# Tuning a nanobody against a glutaredoxin domain

The binder covers a patch of helices, strands and loops on a glutaredoxin domain-containing protein from commelinid plants. This surface mixes aromatic and aliphatic side chains with polar and charged ones.

Target: MARLLSNIVLKSLTGSSCSSTSMPTNKSSGISLQDIVRRDVKENPVFIYMKGLPDAPRCGFSALAVKVMQQYSVPIRARDILGDPKLKESVKAFTNWPTFPQIFIKGEFVGGSDIILSMHQKGELKNLLTDITRDDNQGGA

Starting nanobody: QVQLQESGGGLVQAGGSLRLSCAASGNSFGLFLMGWYRQAPGKEREFVAAINLGGDTRYADSVKGRFTISRDNAKNTVYLQMNSLKPEDTAVYYCASNSELYWGQGTQVTVSS

Predicted complex (target, then binder):
Amino acid sequence: MARLLSNIVLKSLTGSSCSSTSMPTNKSSGISLQDIVRRDVKENPVFIYMKGLPDAPRCGFSALAVKVMQQYSVPIRARDILGDPKLKESVKAFTNWPTFPQIFIKGEFVGGSDIILSMHQKGELKNLLTDITRDDNQGGA
Amino acid sequence: QVQLQESGGGLVQAGGSLRLSCAASGNSFGLFLMGWYRQAPGKEREFVAAINLGGDTRYADSVKGRFTISRDNAKNTVYLQMNSLKPEDTAVYYCASNSELYWGQGTQVTVSS
């Protein structure tokens, strides 16, 4: 399971470079956007802020994060930060971390795709996700 | 359920150094991104430094080159080495985990001219 994903995703990453962050700007973010982010991560066992969506990632790093998380039969929710600069800035302010994807598990910002892949390879991600209830909706591959 | 406790604050002369420590106790979930923040009297709390689980760091521009964040995952402890201190660094320094979920009580740093 993990070894097949790693091979495929690594080739995708080498073929697609993500433009990362534009210069962060200090602007007033809507307080309601901070509340939306808090609700997203509190109410969903896995939440990903990413470029694109799980069905159509727009960046190799975002695609890797999704592919790794999809190995675990857990519900995944996501928001696309492309074309939504207020959401993008609100998430960056929430975590004080400038890059995407940003993966939240059980309300905690765990890291980006490199952290998640490393945890997956070490078996740590499995342990972190063990108590998350999953239905058959994901369809195991 | 995580408790964070800062230590190492105090009074120091400009140009001096201090090392802050932030010890975490309780369950270790939520110690993925750790950071230091500071608040001077009458000002908003501001970001100082952050370190993720992989050791990548981030710094506010005002402290780059002078402050170094590090972590010891075996001890669940995060450090802030502060060198070349300036009176403008005077503040209460707070350790925080990930997304404002856990905050320490703060430690006072006072830099006299």

Numbering runs sequentially along each chain, without an antibody scheme. All structures and outcomes here are computed, not measured in an assay. Each trial changes the nanobody and is compared with the baseline, the best design so far.

## Gly54→Ala and Asp56→Asn

Are these CDR2 changes predicted to help or harm binding? They harm it.

Gly54 grazes the target's Ile115, while Asp56 rests on target Trp97, near the like charge of Asp114. Removing that charge looks sensible, but the variant has no reliable pose to explain the loss.

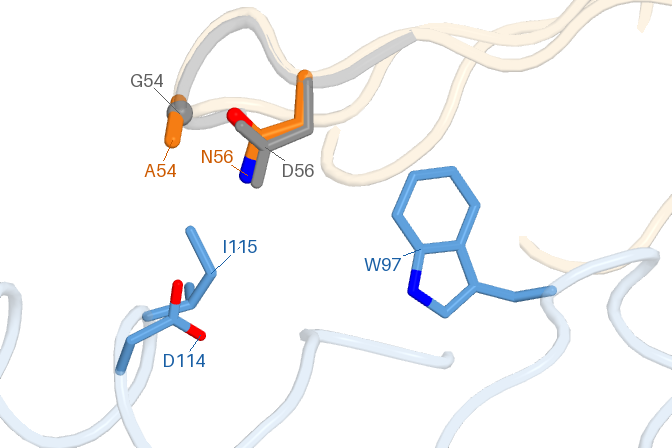
Asp56→Asn and Gly54→Ala, laid onto the earlier pose by target Trp97, Asp114 and Ile115, with old side chains gray, new ones orange and target residues blue. Throughout, dashed lines are the polar contacts of just the one model drawn; some don't hold up in repeat predictions, and the text doesn't count them.

## Phe29→Tyr and Gly30→Ala

Does predicted binding survive these CDR1 changes intact? No, it weakens sharply.

Phe29 lies against the target's Lys106, Glu108 and Leu128, and Gly30 brushes Glu108. The variant cannot be placed with confidence, and either change could be responsible.

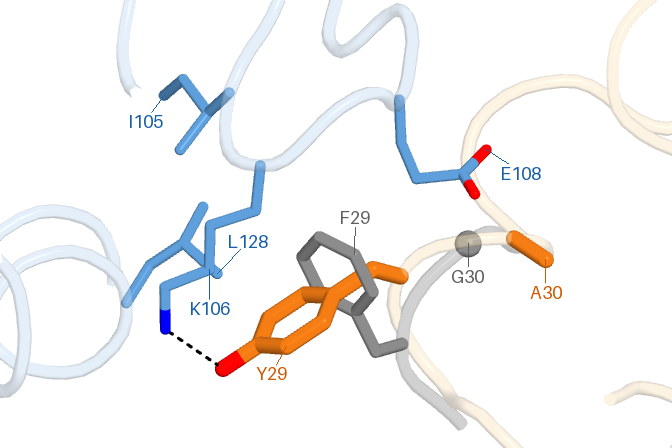
Phe29→Tyr and Gly30→Ala near target Lys106, Glu108 and Leu128.

## Arg58→Asn and Glu100→Gln

Do these changes help or hurt predicted binding? They help greatly, and both enter the baseline.

In CDR2, Asn58 keeps arginine's contacts with the target's Trp97 and Pro98 and adds a hydrogen bond to the backbone of Asn96. In CDR3, position 100 trades a salt bridge with target Arg38 for a hydrogen bond to the backbone of Phe94. Neutral amides seem to suit these backbone groups, even though binder Asn98 loses its hold on target Phe109.

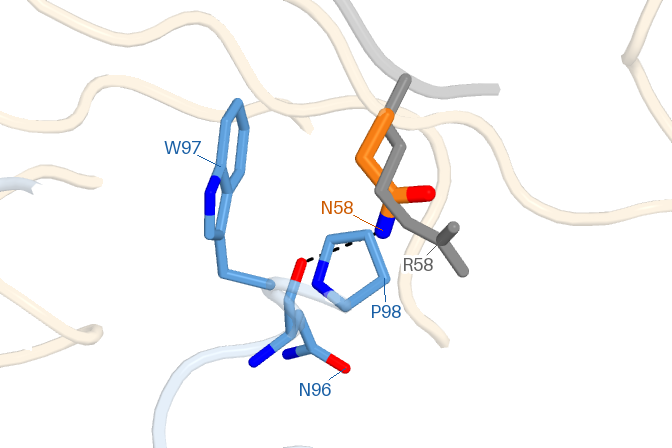
Arg58→Asn near target Asn96, Trp97 and Pro98.

## Phe32→Leu and Asp56→Met

Is this pair expected to help or harm binding? It does great harm.

Phe32, in CDR1, spans the target's Glu108, Val110, Met119 and Leu128, whereas leucine retains only Val110. Met56 still meets target Trp97, so the missing ring is the likelier cause.

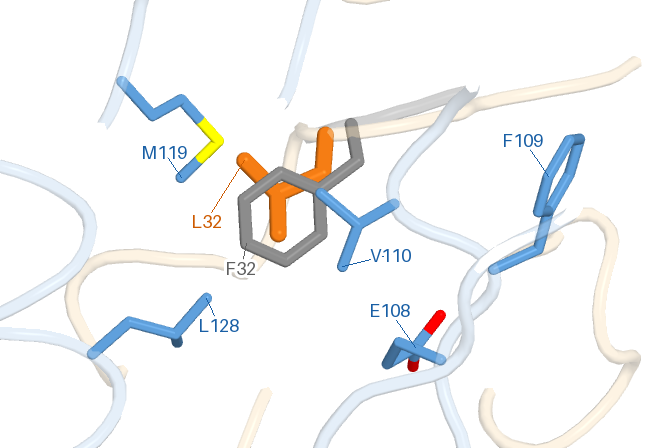
Phe32→Leu near target Glu108, Val110, Met119 and Leu128.

## Phe32→Ala and Thr57→Ser

Does modelled binding come through intact? No, it weakens.

Alanine only skims the target's Phe109 and Val110, and CDR2 position 57 stays marginal to target Trp97. Binder Asn98 regains a hydrogen bond to the backbone of target Phe109, perhaps cushioning the loss of the ring.

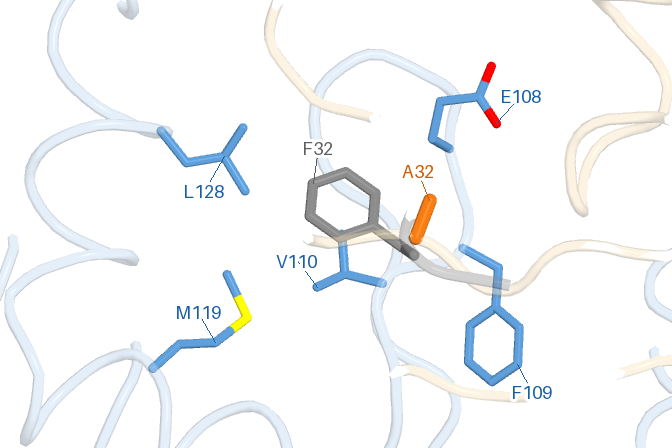
Phe32→Ala near target Phe109 and Val110.

## Asn52→Phe and Leu101→His

Do these changes help or hurt in the prediction? They hurt badly.

Asn52, in CDR2, sits against the target's Trp97 and Ile115, while CDR3's Leu101 hardly reaches target Glu108. A ring at 52 may be too bulky, but without a dependable pose that remains a guess.

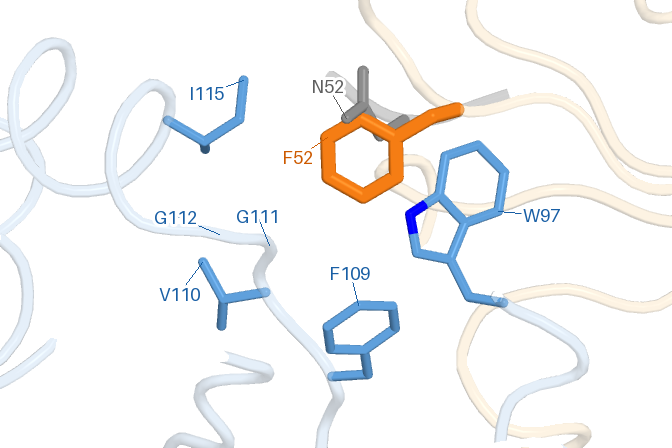
Asn52→Phe near target Trp97 and Ile115.

## Asn98→Gly and Ser99→Thr

Are these CDR3 changes predicted to help or harm? They help, and both are carried forward.

Gly98 gives up asparagine's contact with the target's Glu108. Where serine made only glancing contacts, Thr99 settles against target Phe104, Glu108 and Phe109 and hydrogen-bonds to Glu108. Binder Phe32 also gains target Phe109. Threonine's methyl and hydroxyl suit this mixed surface, and glycine may make room for them.

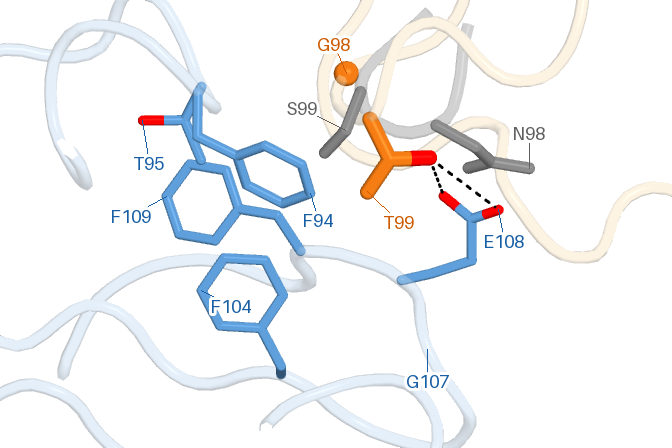
Ser99→Thr and Asn98→Gly near target Phe104, Glu108 and Phe109.

## Phe32→Met and Asn58→Leu

Does predicted binding survive this pair? No, it falls steeply.

The changes remove the ring lying across the target's Glu108, Phe109, Val110 and Leu128, and the amide bonded to its Asn96 backbone. Either loss could matter, and no trustworthy pose emerges.

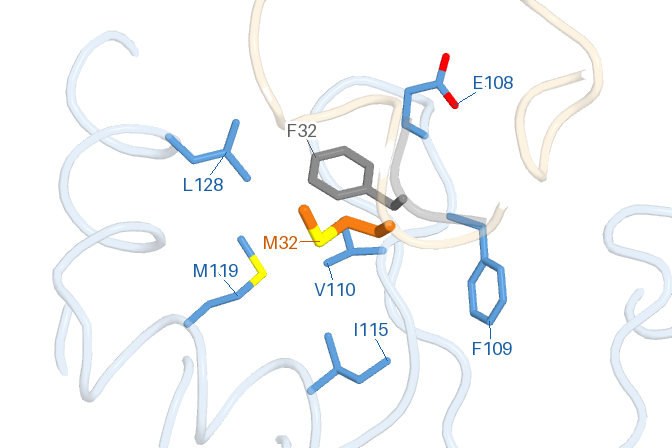
Phe32→Met near target Glu108, Phe109, Val110 and Leu128.

## Phe32→His and Ala50→Val

Do these changes help or hurt computed binding? They hurt severely.

His32 keeps only a faint touch on the target's Phe109, and binder Phe29 loses target Glu108. CDR2's Val50 adds target Asn96 to alanine's contact with Trp97. A smaller, more polar ring seems a poor substitute at 32, though valine may share the blame.

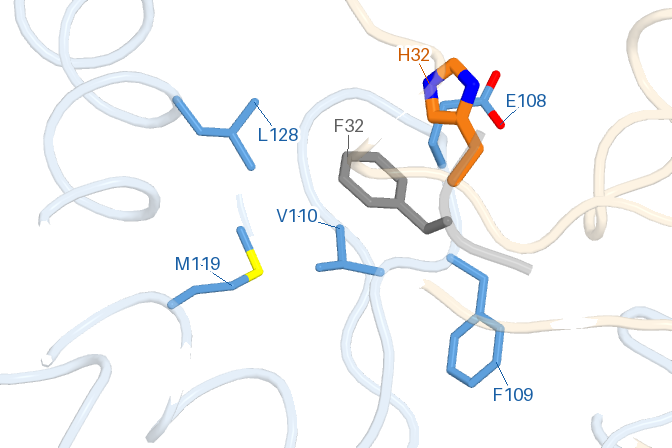
Phe32→His near target Phe109, Val110 and Leu128.

## Leu33→Val and Leu101→Asn

Is this pair expected to help or harm binding? It helps, and becomes part of the baseline.

Val33, in CDR1, keeps leucine's contacts with the target's Trp97 and Phe109. Asn101 turns a marginal contact with target Glu108 into a hydrogen bond. An amide suits a carboxylate better than leucine does, although neither change is tested alone.

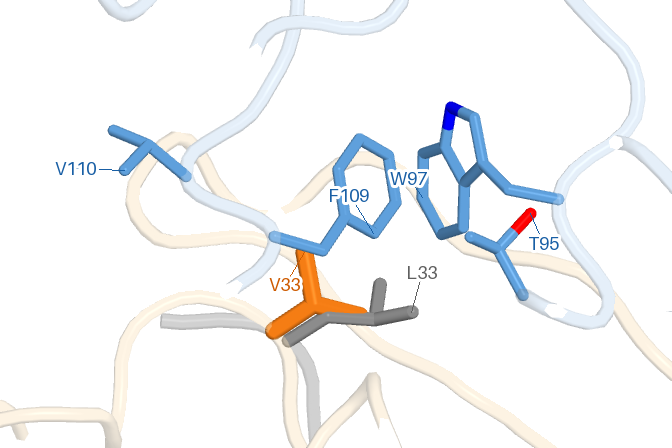
Leu33→Val near target Trp97 and Phe109.

## Asn58→Lys and Ser97→Thr

Does modelled binding stay intact? No, it declines.

Lys58 still lies on the target's Trp97 and Pro98 but lacks the bond to its Asn96 backbone. CDR3 position 97 remains at the fringe of target Glu108. The lost bond plausibly outweighs a new contact between binder Phe32 and target Met119.

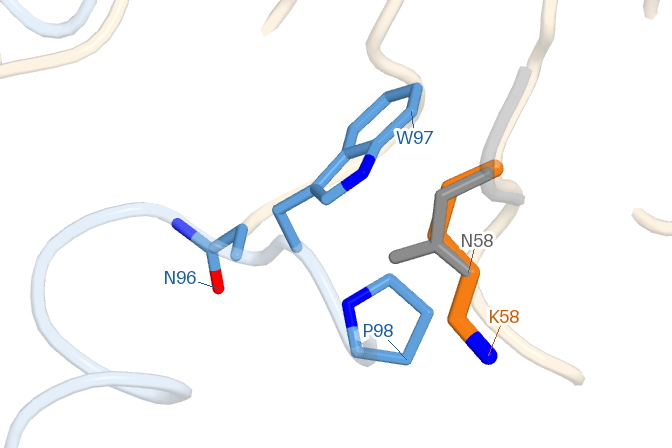
Asn58→Lys near target Asn96, Trp97 and Pro98.

## Phe29→Tyr and Asp56→Ser

Do these changes help or hurt predicted binding? Neither, so the baseline stands.

Tyr29 keeps phenylalanine's contacts and adds a hydrogen bond to the backbone of target Ile105. Ser56 stays on target Trp97 without the like charge near Asp114. Tyrosine can evidently fit here, casting suspicion on Gly30→Ala in the earlier pairing, although the baseline has since changed.

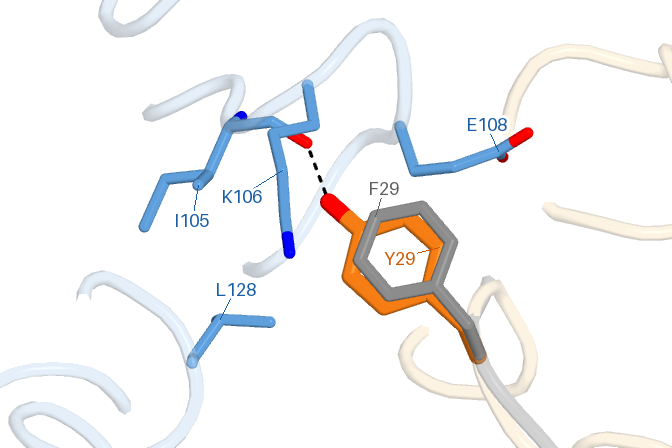
Phe29→Tyr near target Ile105, Lys106, Glu108 and Leu128.

## Asn58→Leu and Asn101→Asp

Are these changes predicted to help or harm? They harm binding greatly.

Leu58 touches the target's Trp97 and Pro98 but loses the bond to its Asn96 backbone. Asp101 leaves target Glu108 for a salt bridge with Arg38, and binder Thr99 loses its Glu108 bond too, perhaps because the acids repel. New contacts from binder Tyr37 to target Asn96, and binder Gln100 to the target's Ala93 backbone, do not compensate.

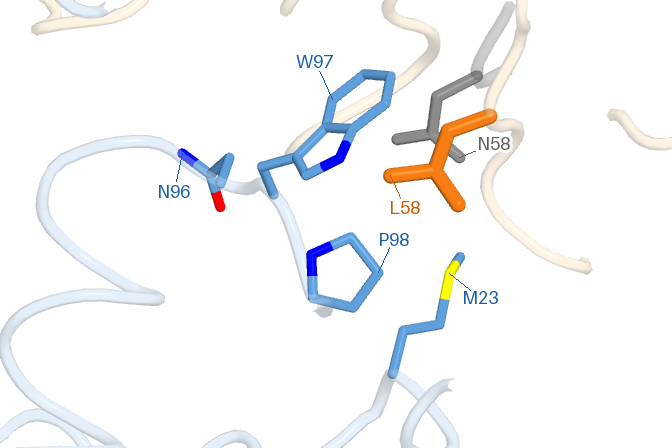
Asn58→Leu near target Asn96, Trp97 and Pro98.

## Ala50→Trp and Asn52→Thr

Does computed binding survive these CDR2 changes? No, it drops sharply.

Both original residues lie against the target's Trp97, with Asn52 also reaching its Ile115. Tryptophan may crowd a space that alanine fits, but the pose is too uncertain to tell.

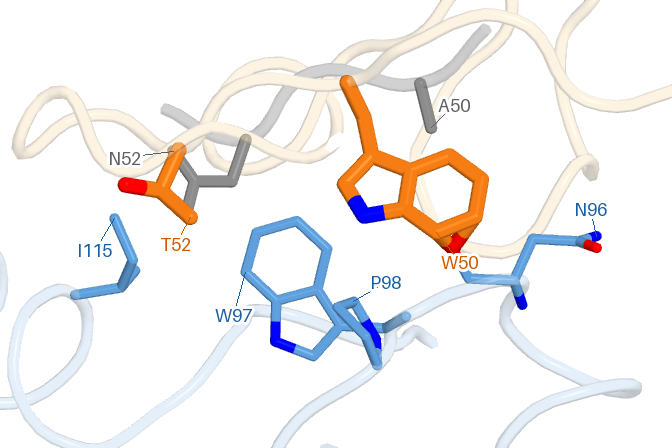
Ala50→Trp and Asn52→Thr near target Trp97 and Ile115.

## Phe29→Met and Asn52→Gln

Does this pair help or hurt in the prediction? It hurts badly.

Both new residues keep their predecessors' partners. Yet binder Phe32 loses the target's Glu108 and Phe109, and binder Val33 loses target Trp97. The flexible replacements may shift how CDR1 sits.

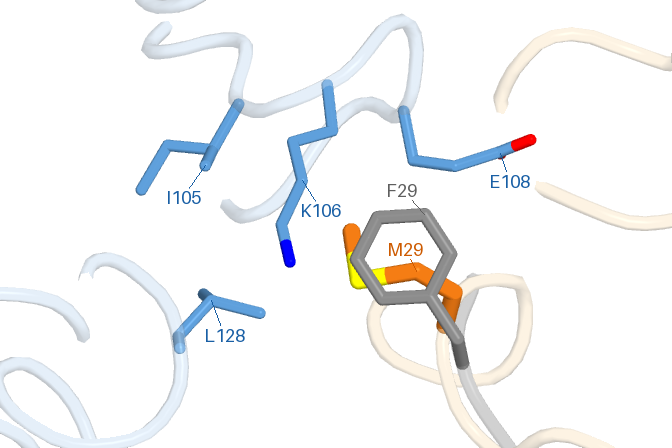
Phe29→Met near target Lys106, Glu108 and Leu128.

## Phe32→Tyr and Asp56→Ser

Are these changes expected to help or harm binding? Neither, really, and they are not kept.

Tyr32 holds the target's Glu108, Val110 and Leu128, though not Phe109, and Ser56 again rests on target Trp97. A six-membered ring seems to preserve most of what position 32 supplies.

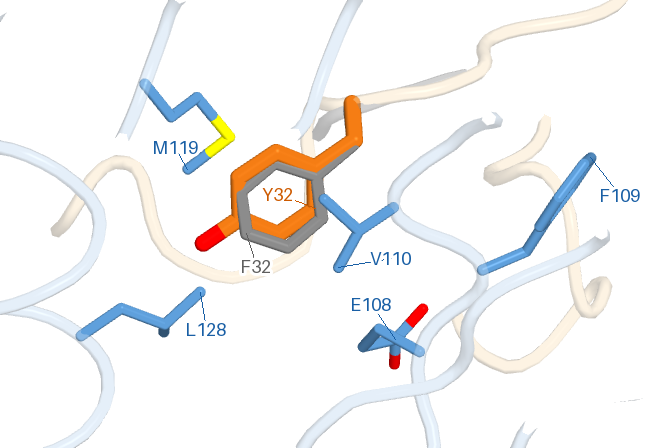
Phe32→Tyr near target Glu108, Phe109, Val110 and Leu128.

## What this target wants

The best design carries Leu33→Val, Arg58→Asn, Asn98→Gly, Ser99→Thr, Glu100→Gln and Leu101→Asn. Its interface is confidently modelled, and its predicted binding is far better than the starting design's.

Final nanobody: QVQLQESGGGLVQAGGSLRLSCAASGNSFGLFVMGWYRQAPGKEREFVAAINLGGDTNYADSVKGRFTISRDNAKNTVYLQMNSLKPEDTAVYYCASGTQNYWGQGTQVTVSS

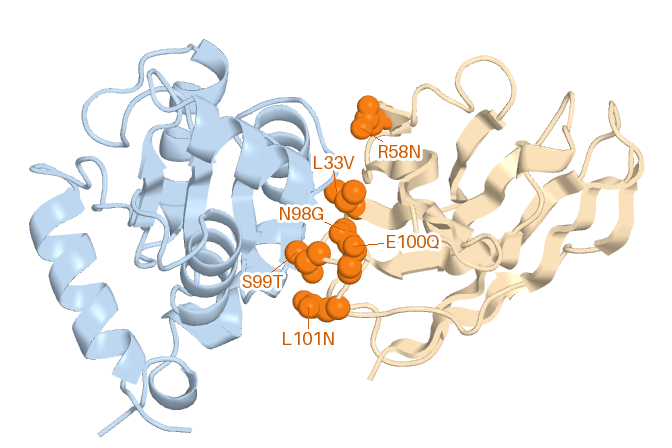
The final complex, with the target pale blue, the binder pale orange and the changed side chains as orange spheres.

The predictions favor phenylalanine at binder positions 29 and 32, over the target's Glu108 and Leu128, with tyrosine tolerated at either alongside Ser56. Around target Trp97 they favor compact binder residues: Val33, Ala50, Asn52 and the backbone-bonding Asn58. Framework Tyr37 and Phe47, never varied, meet target Asn96. In CDR3 they favor Gly98 followed by neutral hydrogen-bonders: Thr99 and Asn101 for target Glu108, and Gln100 for the target's Phe94 backbone.

Because the changes come in pairs, individual roles remain inferences. Still, the predictions argue against smaller or non-aromatic residues at 32, extra bulk at 50 or 52, giving up Asn58, and an acid at 101. Removing the charge at 56 brings no predicted gain in any pairing tried.